This site asks a binder to cover a mostly nonpolar patch without ignoring the polar groups scattered through it. The target is an ABC transporter substrate-binding protein from Gammaproteobacteria, shown here as what may be a single domain. Its surface mixes strand residues with greasy side chains, a loop carrying an exposed tryptophan beside an asparagine, and a few acidic residues that want a positive partner. An antibody has to supply aromatic and aliphatic bulk for the first, and well-placed charge and hydrogen bonding for the rest. The structures here are computed models, and every shift in binding is a prediction, not a measurement.

Target sequence: SDLLLMTTLIDPRHMLVLGPNCLFQEVLDEYGIVNAWQGETNFWGSTAVSIDRLAMYKEADVICFDHGNSTDMNALMATPLWQAMPFVRAGRFHR

Starting antibody Fv, heavy then light chain: VH: EVQLQQSGAELVRPGALVKLSCKASGFTVTDYVIHWVKQRPEQGLELIGWILPRRGKTIYDPKFQDKASITADTSSNTAYLQLSSLTSEDTAVYYCARQGLFYLDYWGQGTTLTVSS VL: DIKMTQSPSSMSASLGESVTITCKASRDVNFVLSWYQQKPWKSPKTLIYYAKSLADGVPSRFSGSGSGQDYSLTISSLESDDTATYYCLQFQDELPTFGSGTKLELK

Predicted structure:
Amino acid sequence: SDLLLMTTLIDPRHMLVLGPNCLFQEVLDEYGIVNAWQGETNFWGSTAVSIDRLAMYKEADVICFDHGNSTDMNALMATPLWQAMPFVRAGRFHR
Amino acid sequence: EVQLQQSGAELVRPGALVKLSCKASGFTVTDYVIHWVKQRPEQGLELIGWILPRRGKTIYDPKFQDKASITADTSSNTAYLQLSSLTSEDTAVYYCARQGLFYLDYWGQGTTLTVSS
Amino acid sequence: DIKMTQSPSSMSASLGESVTITCKASRDVNFVLSWYQQKPWKSPKTLIYYAKSLADGVPSRFSGSGSGQDYSLTISSLESDDTATYYCLQFQDELPTFGSGTKLELK
Repeated sequence: SDLLLMTTLIDPRHMLVLGPNCLFQEVLDEYGIVNAWQGETNFWGSTAVSIDRLAMYKEADVICFDHGNSTDMNALMATPLWQAMPFVRAGRFHR
Repeated sequence: EVQLQQSGAELVRPGALVKLSCKASGFTVTDYVIHWVKQRPEQGLELIGWILPRRGKTIYDPKFQDKASITADTSSNTAYLQLSSLTSEDTAVYYCARQGLFYLDYWGQGTTLTVSS
Repeated sequence: DIKMTQSPSSMSASLGESVTITCKASRDVNFVLSWYQQKPWKSPKTLIYYAKSLADGVPSRFSGSGSGQDYSLTISSLESDDTATYYCLQFQDELPTFGSGTKLELK
């Protein structure tokens, strides 16, 4: 899939999502990668959402920009809720 | 290594025009938003405005709209802040800063501008 | 414009204590708030982004909290090196705006 959801963890219940109007999207456009976020964002292309909103993303690859120094992210990834997420079960979650 | 190297201190007279520079290394200036920040002696930080060179877009705080002009030169990988009609109120340290994902991730060392009669 | 009301404007504290600095936004900034430390005669240094995430190399005794319009920076186990002015910055709007700053001195 050429569909991507870009995220970073804020706290145990919220993620920051980067929508198609973020500056990073210009790079993705050069590779034909479509941003999966279809909701509203602020001027710079971000919005905070609850973790449970991610369950609706069944066909997108999901990237999280929070590597190796987030105890909260490791704890979240160990939960049954996270492991049941469609993109996680399909092997489309990337950290 | 990402760095923002700013031009040296300036001592200028009221009414003059000055152009301050901010040379980027370790990244291409056209790919990032560059912010300019003013700090008067013993005062706080205030944003002057920013430029996104790739899109040719520049935004200013209204209080600086008639004072400041922000540009960038892709061939020299440098952003510029031009200040006109200088008064003592323009005496300050001026910083450039690169925008990362929704925060300022790298700062220049600052340029001290002194406007003195 | 989003106005950032930062408090207190100045404070003194002792080594080893904890202090909390607050920023209140005039509108919801939805976690898109960062904190900066500026030591005398130096450029600002990024401490925290996205309200709660520590920048690289920042000690864990710095922490951010808050949501919506109300955010805080907590510095625990104060060290003399923490003498600085601290600023918040919102990135919700086209024109980011700083708080007025909090000057922290160690007794």

Residues are numbered sequentially along each chain, not by an antibody scheme. In the starting model, target W44 is the hub: H:V33, H:W50, H:Q99, H:F102, L:F91 and L:P96 all pack against it. H:F102 also reaches target L16, L18 and S46, while L:F31 covers I10, H14 and A48. Charge pairs join H:R54 and H:R55 to target E26, and L:K52 to target D11. L:Q92 pairs backbone to backbone with target F43 and hydrogen-bonds to N42. This is the first working design.

In the L:F91M variant, the interaction with the target is predicted to be preserved. The mutation sits in CDR-L3, where the phenylalanine packs on target W44. Methionine packs there too, although nearby L:P96 loses its own contact with W44. Methionine is also large and nonpolar, which probably lets it stand in for the ring. The working design stays as it is.

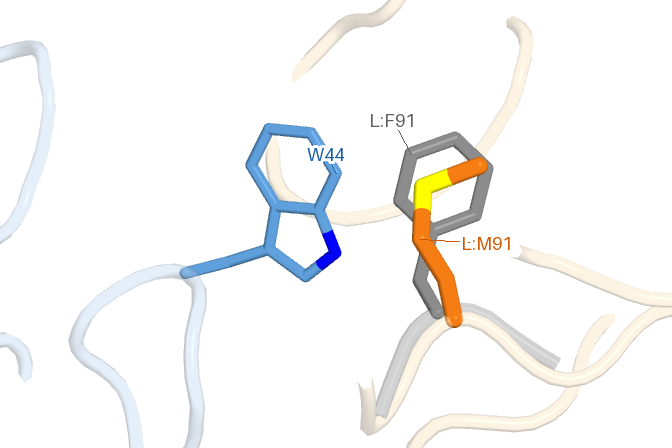
Close-up of L:F91M beside target W44, with the old side chain gray, the new one orange and the target's residues blue. Each close-up shows one of several predicted models, with close polar atoms joined by dashes; some don't hold up in repeat predictions, and the text doesn't count them.

The short version for H:R55Y plus L:Q92I: likely no change in predicted binding. In CDR-H2, arginine's salt bridge to target E26 gives way to a hydrogen bond from tyrosine. In CDR-L3, isoleucine drops the side-chain hydrogen bond to N42 but still packs there, and the backbone pairing with F43 survives. L:P96 again loses W44. Tyrosine's polar hydroxyl may partly replace the lost charge pair. Neither mutation is carried forward.

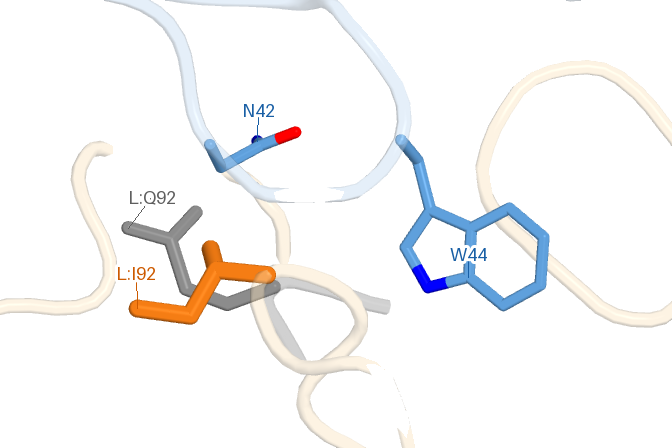
Close-up of L:Q92I, with target N42 and W44 drawn.

For H:W50I plus H:R55F, the effect on target engagement is a predicted reduction relative to the working design. Both positions are in CDR-H2. H:W50 packs on target F43 and W44, and isoleucine keeps only W44. Phenylalanine at H:55 gains target L23 but has no polar link to E26, and H:V33 loses W44 as well. Less aromatic surface and a lost charge pair could each contribute, and the candidate cannot separate them. The working design is unchanged.

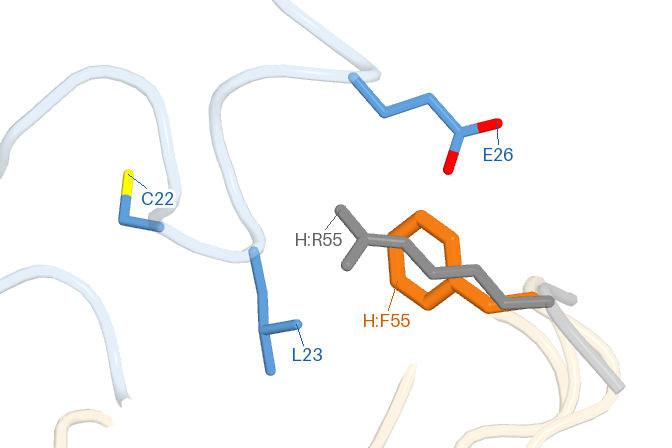
Close-up of H:R55F, with target C22, L23 and E26 drawn.

Binding to the target under L:V32Y is predicted to be impaired. In CDR-L1, the valine makes only slight contact with the target. Tyrosine does far more, packing on L16, N42 and S46 and hydrogen-bonding to S46 and to the backbone of S46 and T47. The neighbors pay for it: L:N30 loses A48, and L:Q92 loses its side-chain contacts with N42. The larger side chain probably crowds an arrangement that was already working. Valine stays.

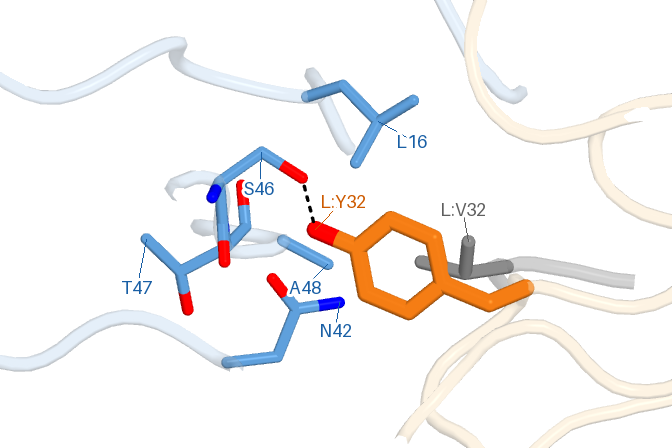
Close-up of L:V32Y, with target L16, N42, S46, T47 and A48 drawn.

With L:Q92F plus L:E94Y, predicted binding persists unchanged relative to the working design. Both residues are in CDR-L3. Phenylalanine gives up the side-chain hydrogen bond to target N42 but packs on it, and the backbone pairing with F43 holds. Tyrosine packs on F43 just as the glutamate does. As that backbone pairing does not depend on side-chain identity, it may be what makes L:92 tolerant. The working design keeps its original pair.

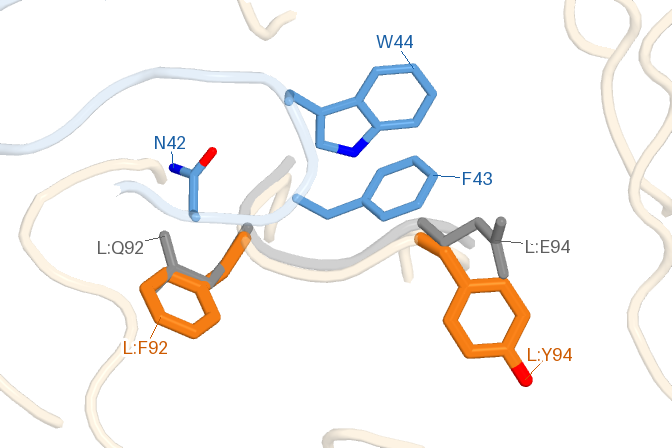
Close-up of L:Q92F and L:E94Y, with target N42, F43 and W44 drawn.

In the L:F31I variant, the interaction with the target is predicted to be weakened. This CDR-L1 phenylalanine packs on target I10, H14 and A48. Isoleucine still reaches I10 and A48 but loses H14, and L:N30 loses A48. A new hydrogen bond from L:Y49 to the backbone of H67 does not make up the difference. The missing aromatic ring is the likeliest reason. Phenylalanine remains.

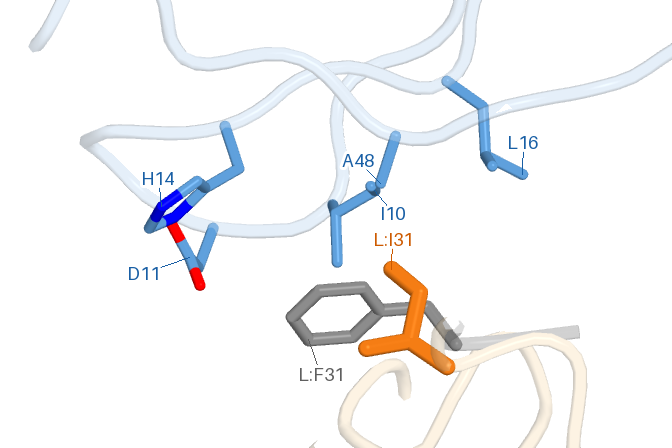
Close-up of L:F31I, with target I10, D11, H14, L16 and A48 drawn.

The short version for L:F31Y: likely no change in predicted binding. At the same CDR-L1 position, tyrosine keeps all three of phenylalanine's partners, I10, H14 and A48, and L:Y49 again gains a hydrogen bond to the H67 backbone. Tyrosine retains the ring, which fits the idea that aromaticity matters here. The mutation is not adopted.

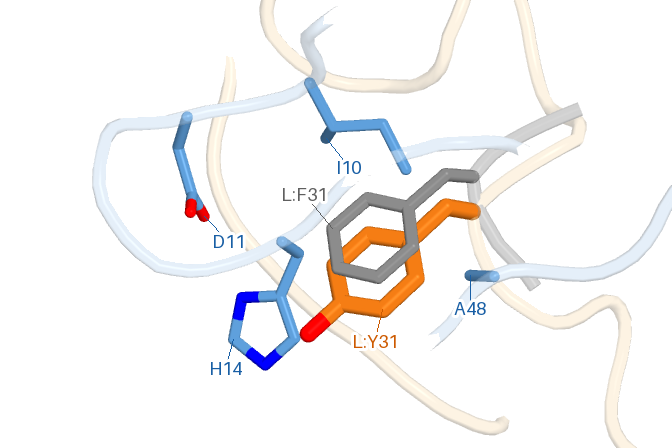
Close-up of L:F31Y, with target I10, D11, H14 and A48 drawn.

The effect of L:N30G on target engagement is a predicted improvement relative to the working design. Asparagine in CDR-L1 packs on target A48, whereas glycine has no side chain and makes only slight contact with L16 and A48. Elsewhere, L:V32 now packs on L16 and H:F102 on G45. These gains accompany the better result, but the contacts alone do not show why it arises. L:G30 enters the working design.

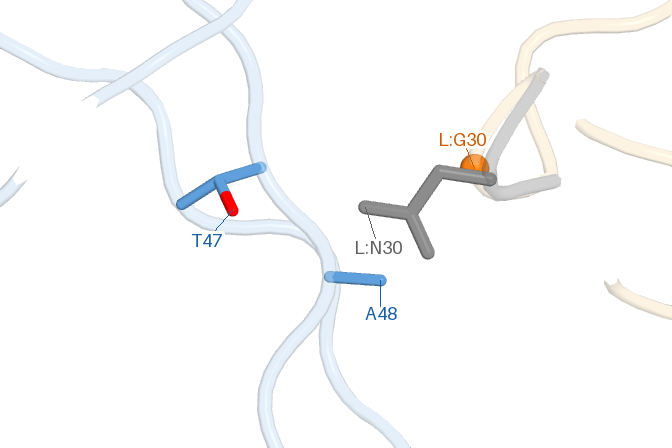
Close-up of L:N30G, with target T47 and A48 drawn.

Binding to the target under H:L101M plus L:S53R is predicted to be improved. In CDR-H3, leucine packs on target L18, and methionine adds F65 and H67. In CDR-L2, serine's hydrogen bond to H67 is replaced by arginine's salt bridge to D72, hydrogen bonds to the backbone of L9 and N69, and packing on L9 and I10. Both new side chains are longer, which plausibly lets them touch more of the target. The credit belongs to the pair, and both are carried forward.

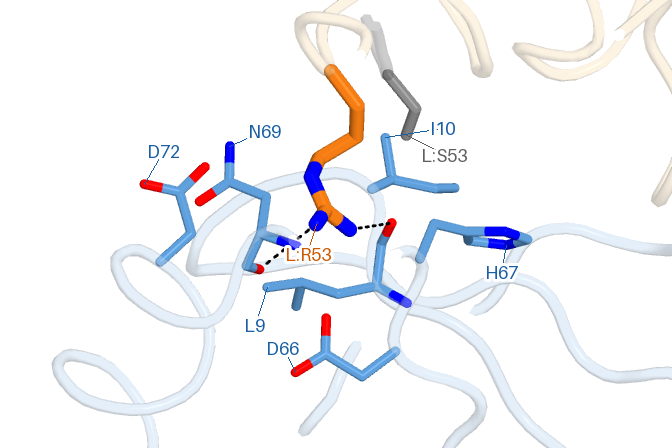
Close-up of L:S53R, with target L9, I10, D66, H67, N69 and D72 drawn.

With H:R54G plus L:D93E, predicted binding persists unchanged relative to the working design. Glycine in CDR-H2 abandons the salt bridge to target E26 and finds no steady partner. In CDR-L3, glutamate keeps the hydrogen bond that the L:93 backbone makes to W44. H:R55 still pairs with E26, which may cushion the loss of the other arginine. Neither mutation is taken up.

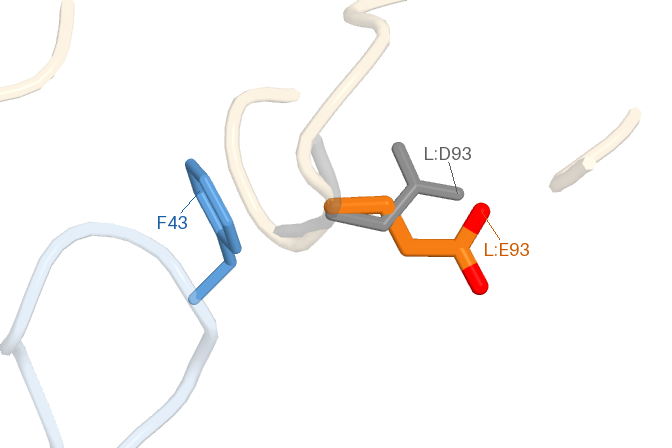
Close-up of L:D93E, with target F43 drawn.

In the H:Y103F variant, the interaction with the target is predicted to be preserved. This CDR-H3 tyrosine only grazes target H67, and so does phenylalanine. The mutation removes a hydroxyl that has no modelled bond to the target, so little change is unsurprising. Tyrosine stays in the working design.

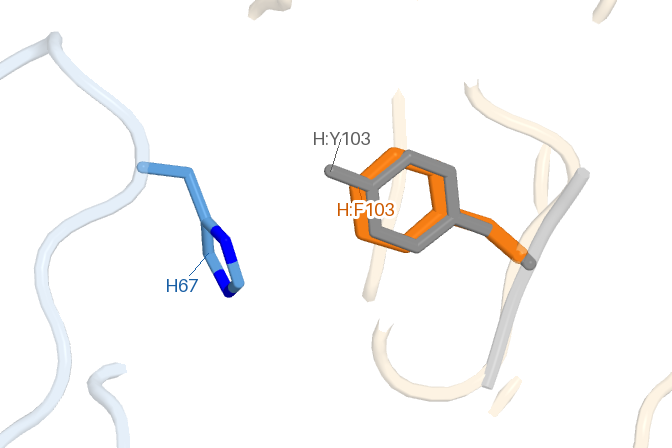
Close-up of H:Y103F, with target H67 drawn.

The short version for H:F102M plus L:F31Q: likely worse predicted binding. In CDR-H3, methionine keeps target W44 and S46 but loses L18 and G45. In CDR-L1, glutamine keeps I10 but loses H14 and A48, and L:V32 lets go of L16. Replacing two aromatic rings on a largely nonpolar surface is a reasonable explanation, though the share due to each is unknown. Both phenylalanines remain.

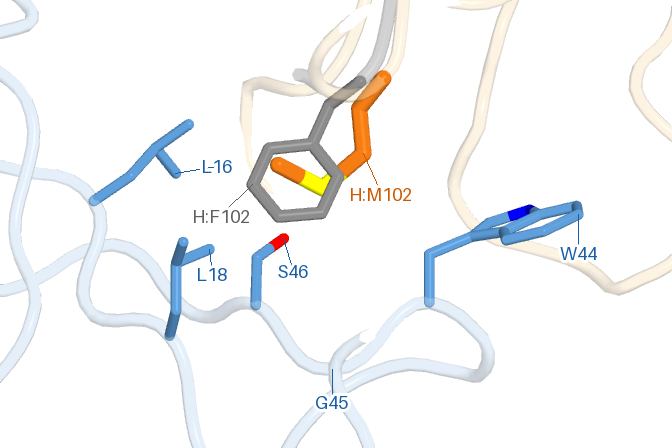
Close-up of H:F102M, with target L16, L18, W44, G45 and S46 drawn.

For L:F91A plus L:D93G, the effect on target engagement is a large predicted reduction relative to the working design. Alanine in CDR-L3 still touches W44 and gains contacts with F43, including a backbone pairing, but glycine loses the backbone hydrogen bond to W44. The whole binder also shifts on the target: H:V33 and H:W50 leave W44, while H:F102 picks up T8. Alanine may be too small to hold the place beside the tryptophan, but glycine changes at the same time. The working design is retained.

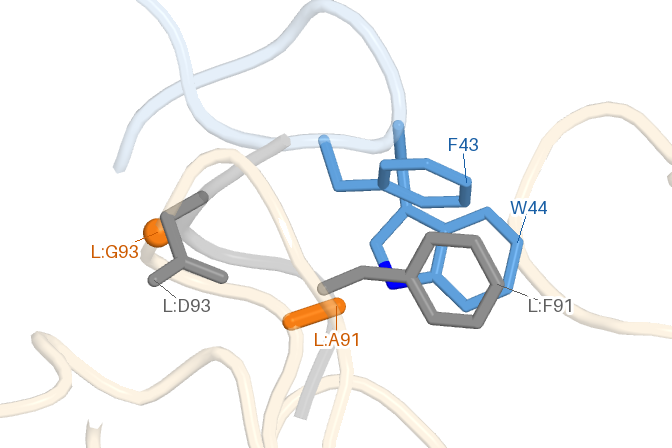
Close-up of L:F91A and L:D93G, with the old binder laid onto the new pose and target F43 and W44 drawn.

Binding to the target under L:G30D is predicted to be preserved. Aspartate restores a side chain in CDR-L1, packing on target A48 and hydrogen-bonding to its backbone, while L:V32 loses L16. The added contacts bring no clear predicted gain, and a trade between neighbors may be the reason. Glycine keeps its place.

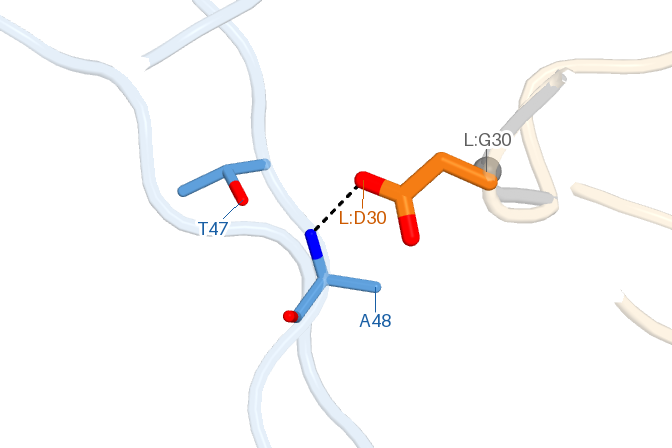
Close-up of L:G30D, with target T47 and A48 drawn.

With H:R54K plus L:R53L, predicted binding improves relative to the working design. Lysine in CDR-H2 preserves the salt bridge to target E26. Leucine in CDR-L2 surrenders arginine's salt bridge to D72 and its hydrogen bonds, packing instead on I10 and H67. Around it, L:K52 gains I10, L:Y49 hydrogen-bonds to H67, and the L:F91 backbone hydrogen-bonds to N42; H:M101 and L:Y50 each lose a contact with H67. Leucine's nonpolar character may suit I10, but the gain cannot be assigned to either mutation alone. Both join the working design.

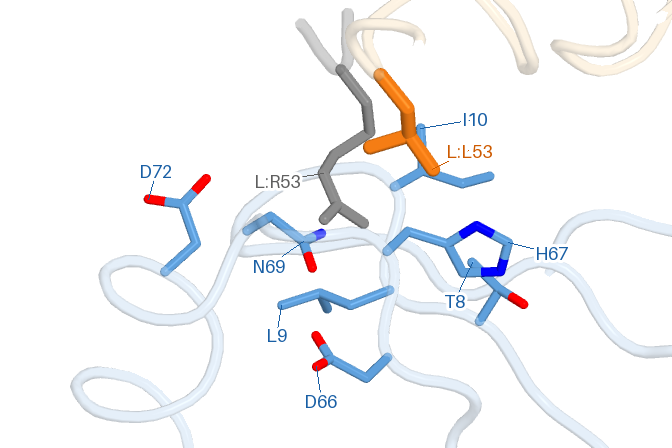
Close-up of L:R53L, with target T8, L9, I10, D66, H67, N69 and D72 drawn.

In the L:L54I plus L:P96S variant, the interaction with the target is predicted to be preserved. Isoleucine in CDR-L2 brushes target H67 much as leucine does. Serine in CDR-L3 loses proline's packing on W44, and the L:F91 backbone loses its hydrogen bond to N42. Other residues still cover the tryptophan, which may make the proline contact expendable. The working design does not change.

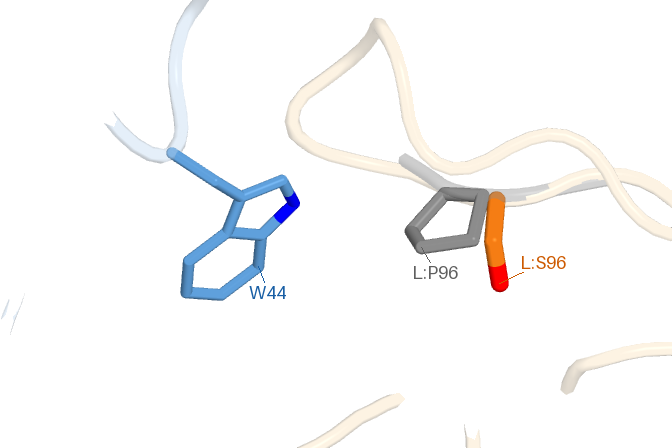
Close-up of L:P96S, with target W44 drawn.

The short version for H:V33K plus L:L54F: likely much worse predicted binding. Lysine in CDR-H1 still packs on target W44, and phenylalanine in CDR-L2 still only skims H67. However, H:F102 loses W44, G45 and S46, and new L:Y50 contacts with I10, N42 and S46 do not compensate. A charged lysine probably sits poorly in this nonpolar cluster, though the L:54 change is not isolated. Neither mutation is kept.

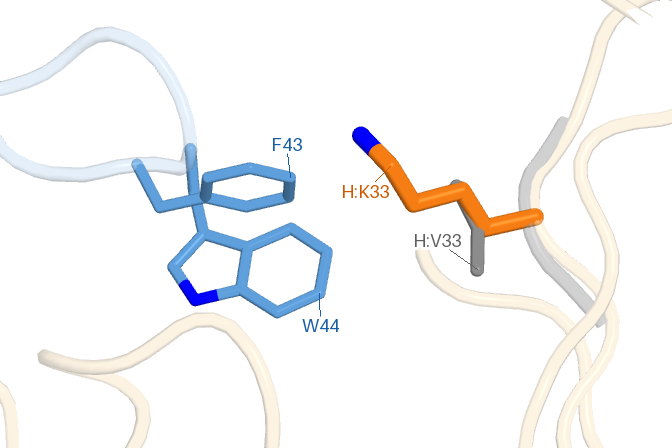
Close-up of H:V33K, with the old binder laid onto the new pose and target F43 and W44 drawn.

The best design overall is therefore the one set by H:R54K plus L:R53L, which also carries L:N30G and H:L101M. Its predicted binding is far better than the starting antibody's, and its modelled interface earns moderate confidence.

Best design, heavy then light chain: VH: EVQLQQSGAELVRPGALVKLSCKASGFTVTDYVIHWVKQRPEQGLELIGWILPKRGKTIYDPKFQDKASITADTSSNTAYLQLSSLTSEDTAVYYCARQGMFYLDYWGQGTTLTVSS VL: DIKMTQSPSSMSASLGESVTITCKASRDVGFVLSWYQQKPWKSPKTLIYYAKLLADGVPSRFSGSGSGQDYSLTISSLESDDTATYYCLQFQDELPTFGSGTKLELK

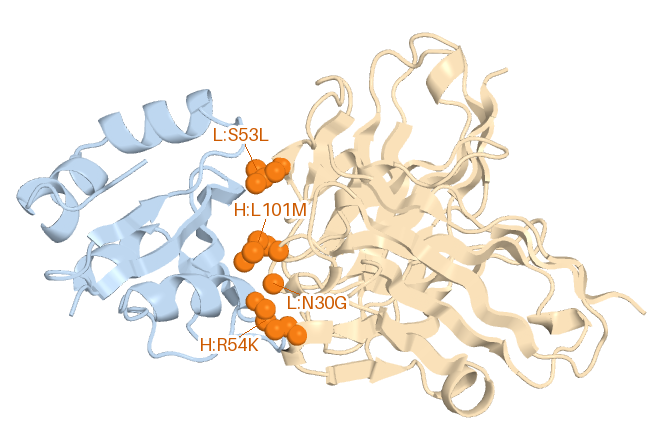
The whole final complex, with the target pale blue, the binder pale orange and the side chains that differ from the start shown as orange spheres.

What the predictions favor here is, first, a nonpolar, largely aromatic grip on target W44. H:V33, H:W50, H:F102 and L:F91 provide it. Methionine is tolerated at L:91, but alanine there, lysine at H:33, isoleucine at H:50 and methionine at H:102 all appear in candidates that fare worse, each alongside a second mutation. L:F31 is clearer: tyrosine holds and isoleucine alone weakens predicted binding, so this position wants an aromatic ring against I10, H14 and A48.

Around that core, smaller can be better. L:V32 should stay modest, since tyrosine alone is predicted to hurt despite its many new contacts. Glycine at L:30 is favored over asparagine, with aspartate about equal to glycine. At H:101 and L:53, methionine and leucine belong to the best design, but their gains came in pairs and remain suggestive.

Target E26 calls for a positive or at least polar partner from CDR-H2. Losing one of the two charge pairs appears tolerable in mixed candidates, so removing both is an untested risk. L:K52 answers D11 and has not been varied. In CDR-L3, the backbone links from L:92 to F43 and from L:93 to W44 look more important than the side chains that carry them, and L:P96 seems replaceable. The broad caution is to avoid judging a mutation by the contacts it adds: at this site, what its neighbors lose can matter as much.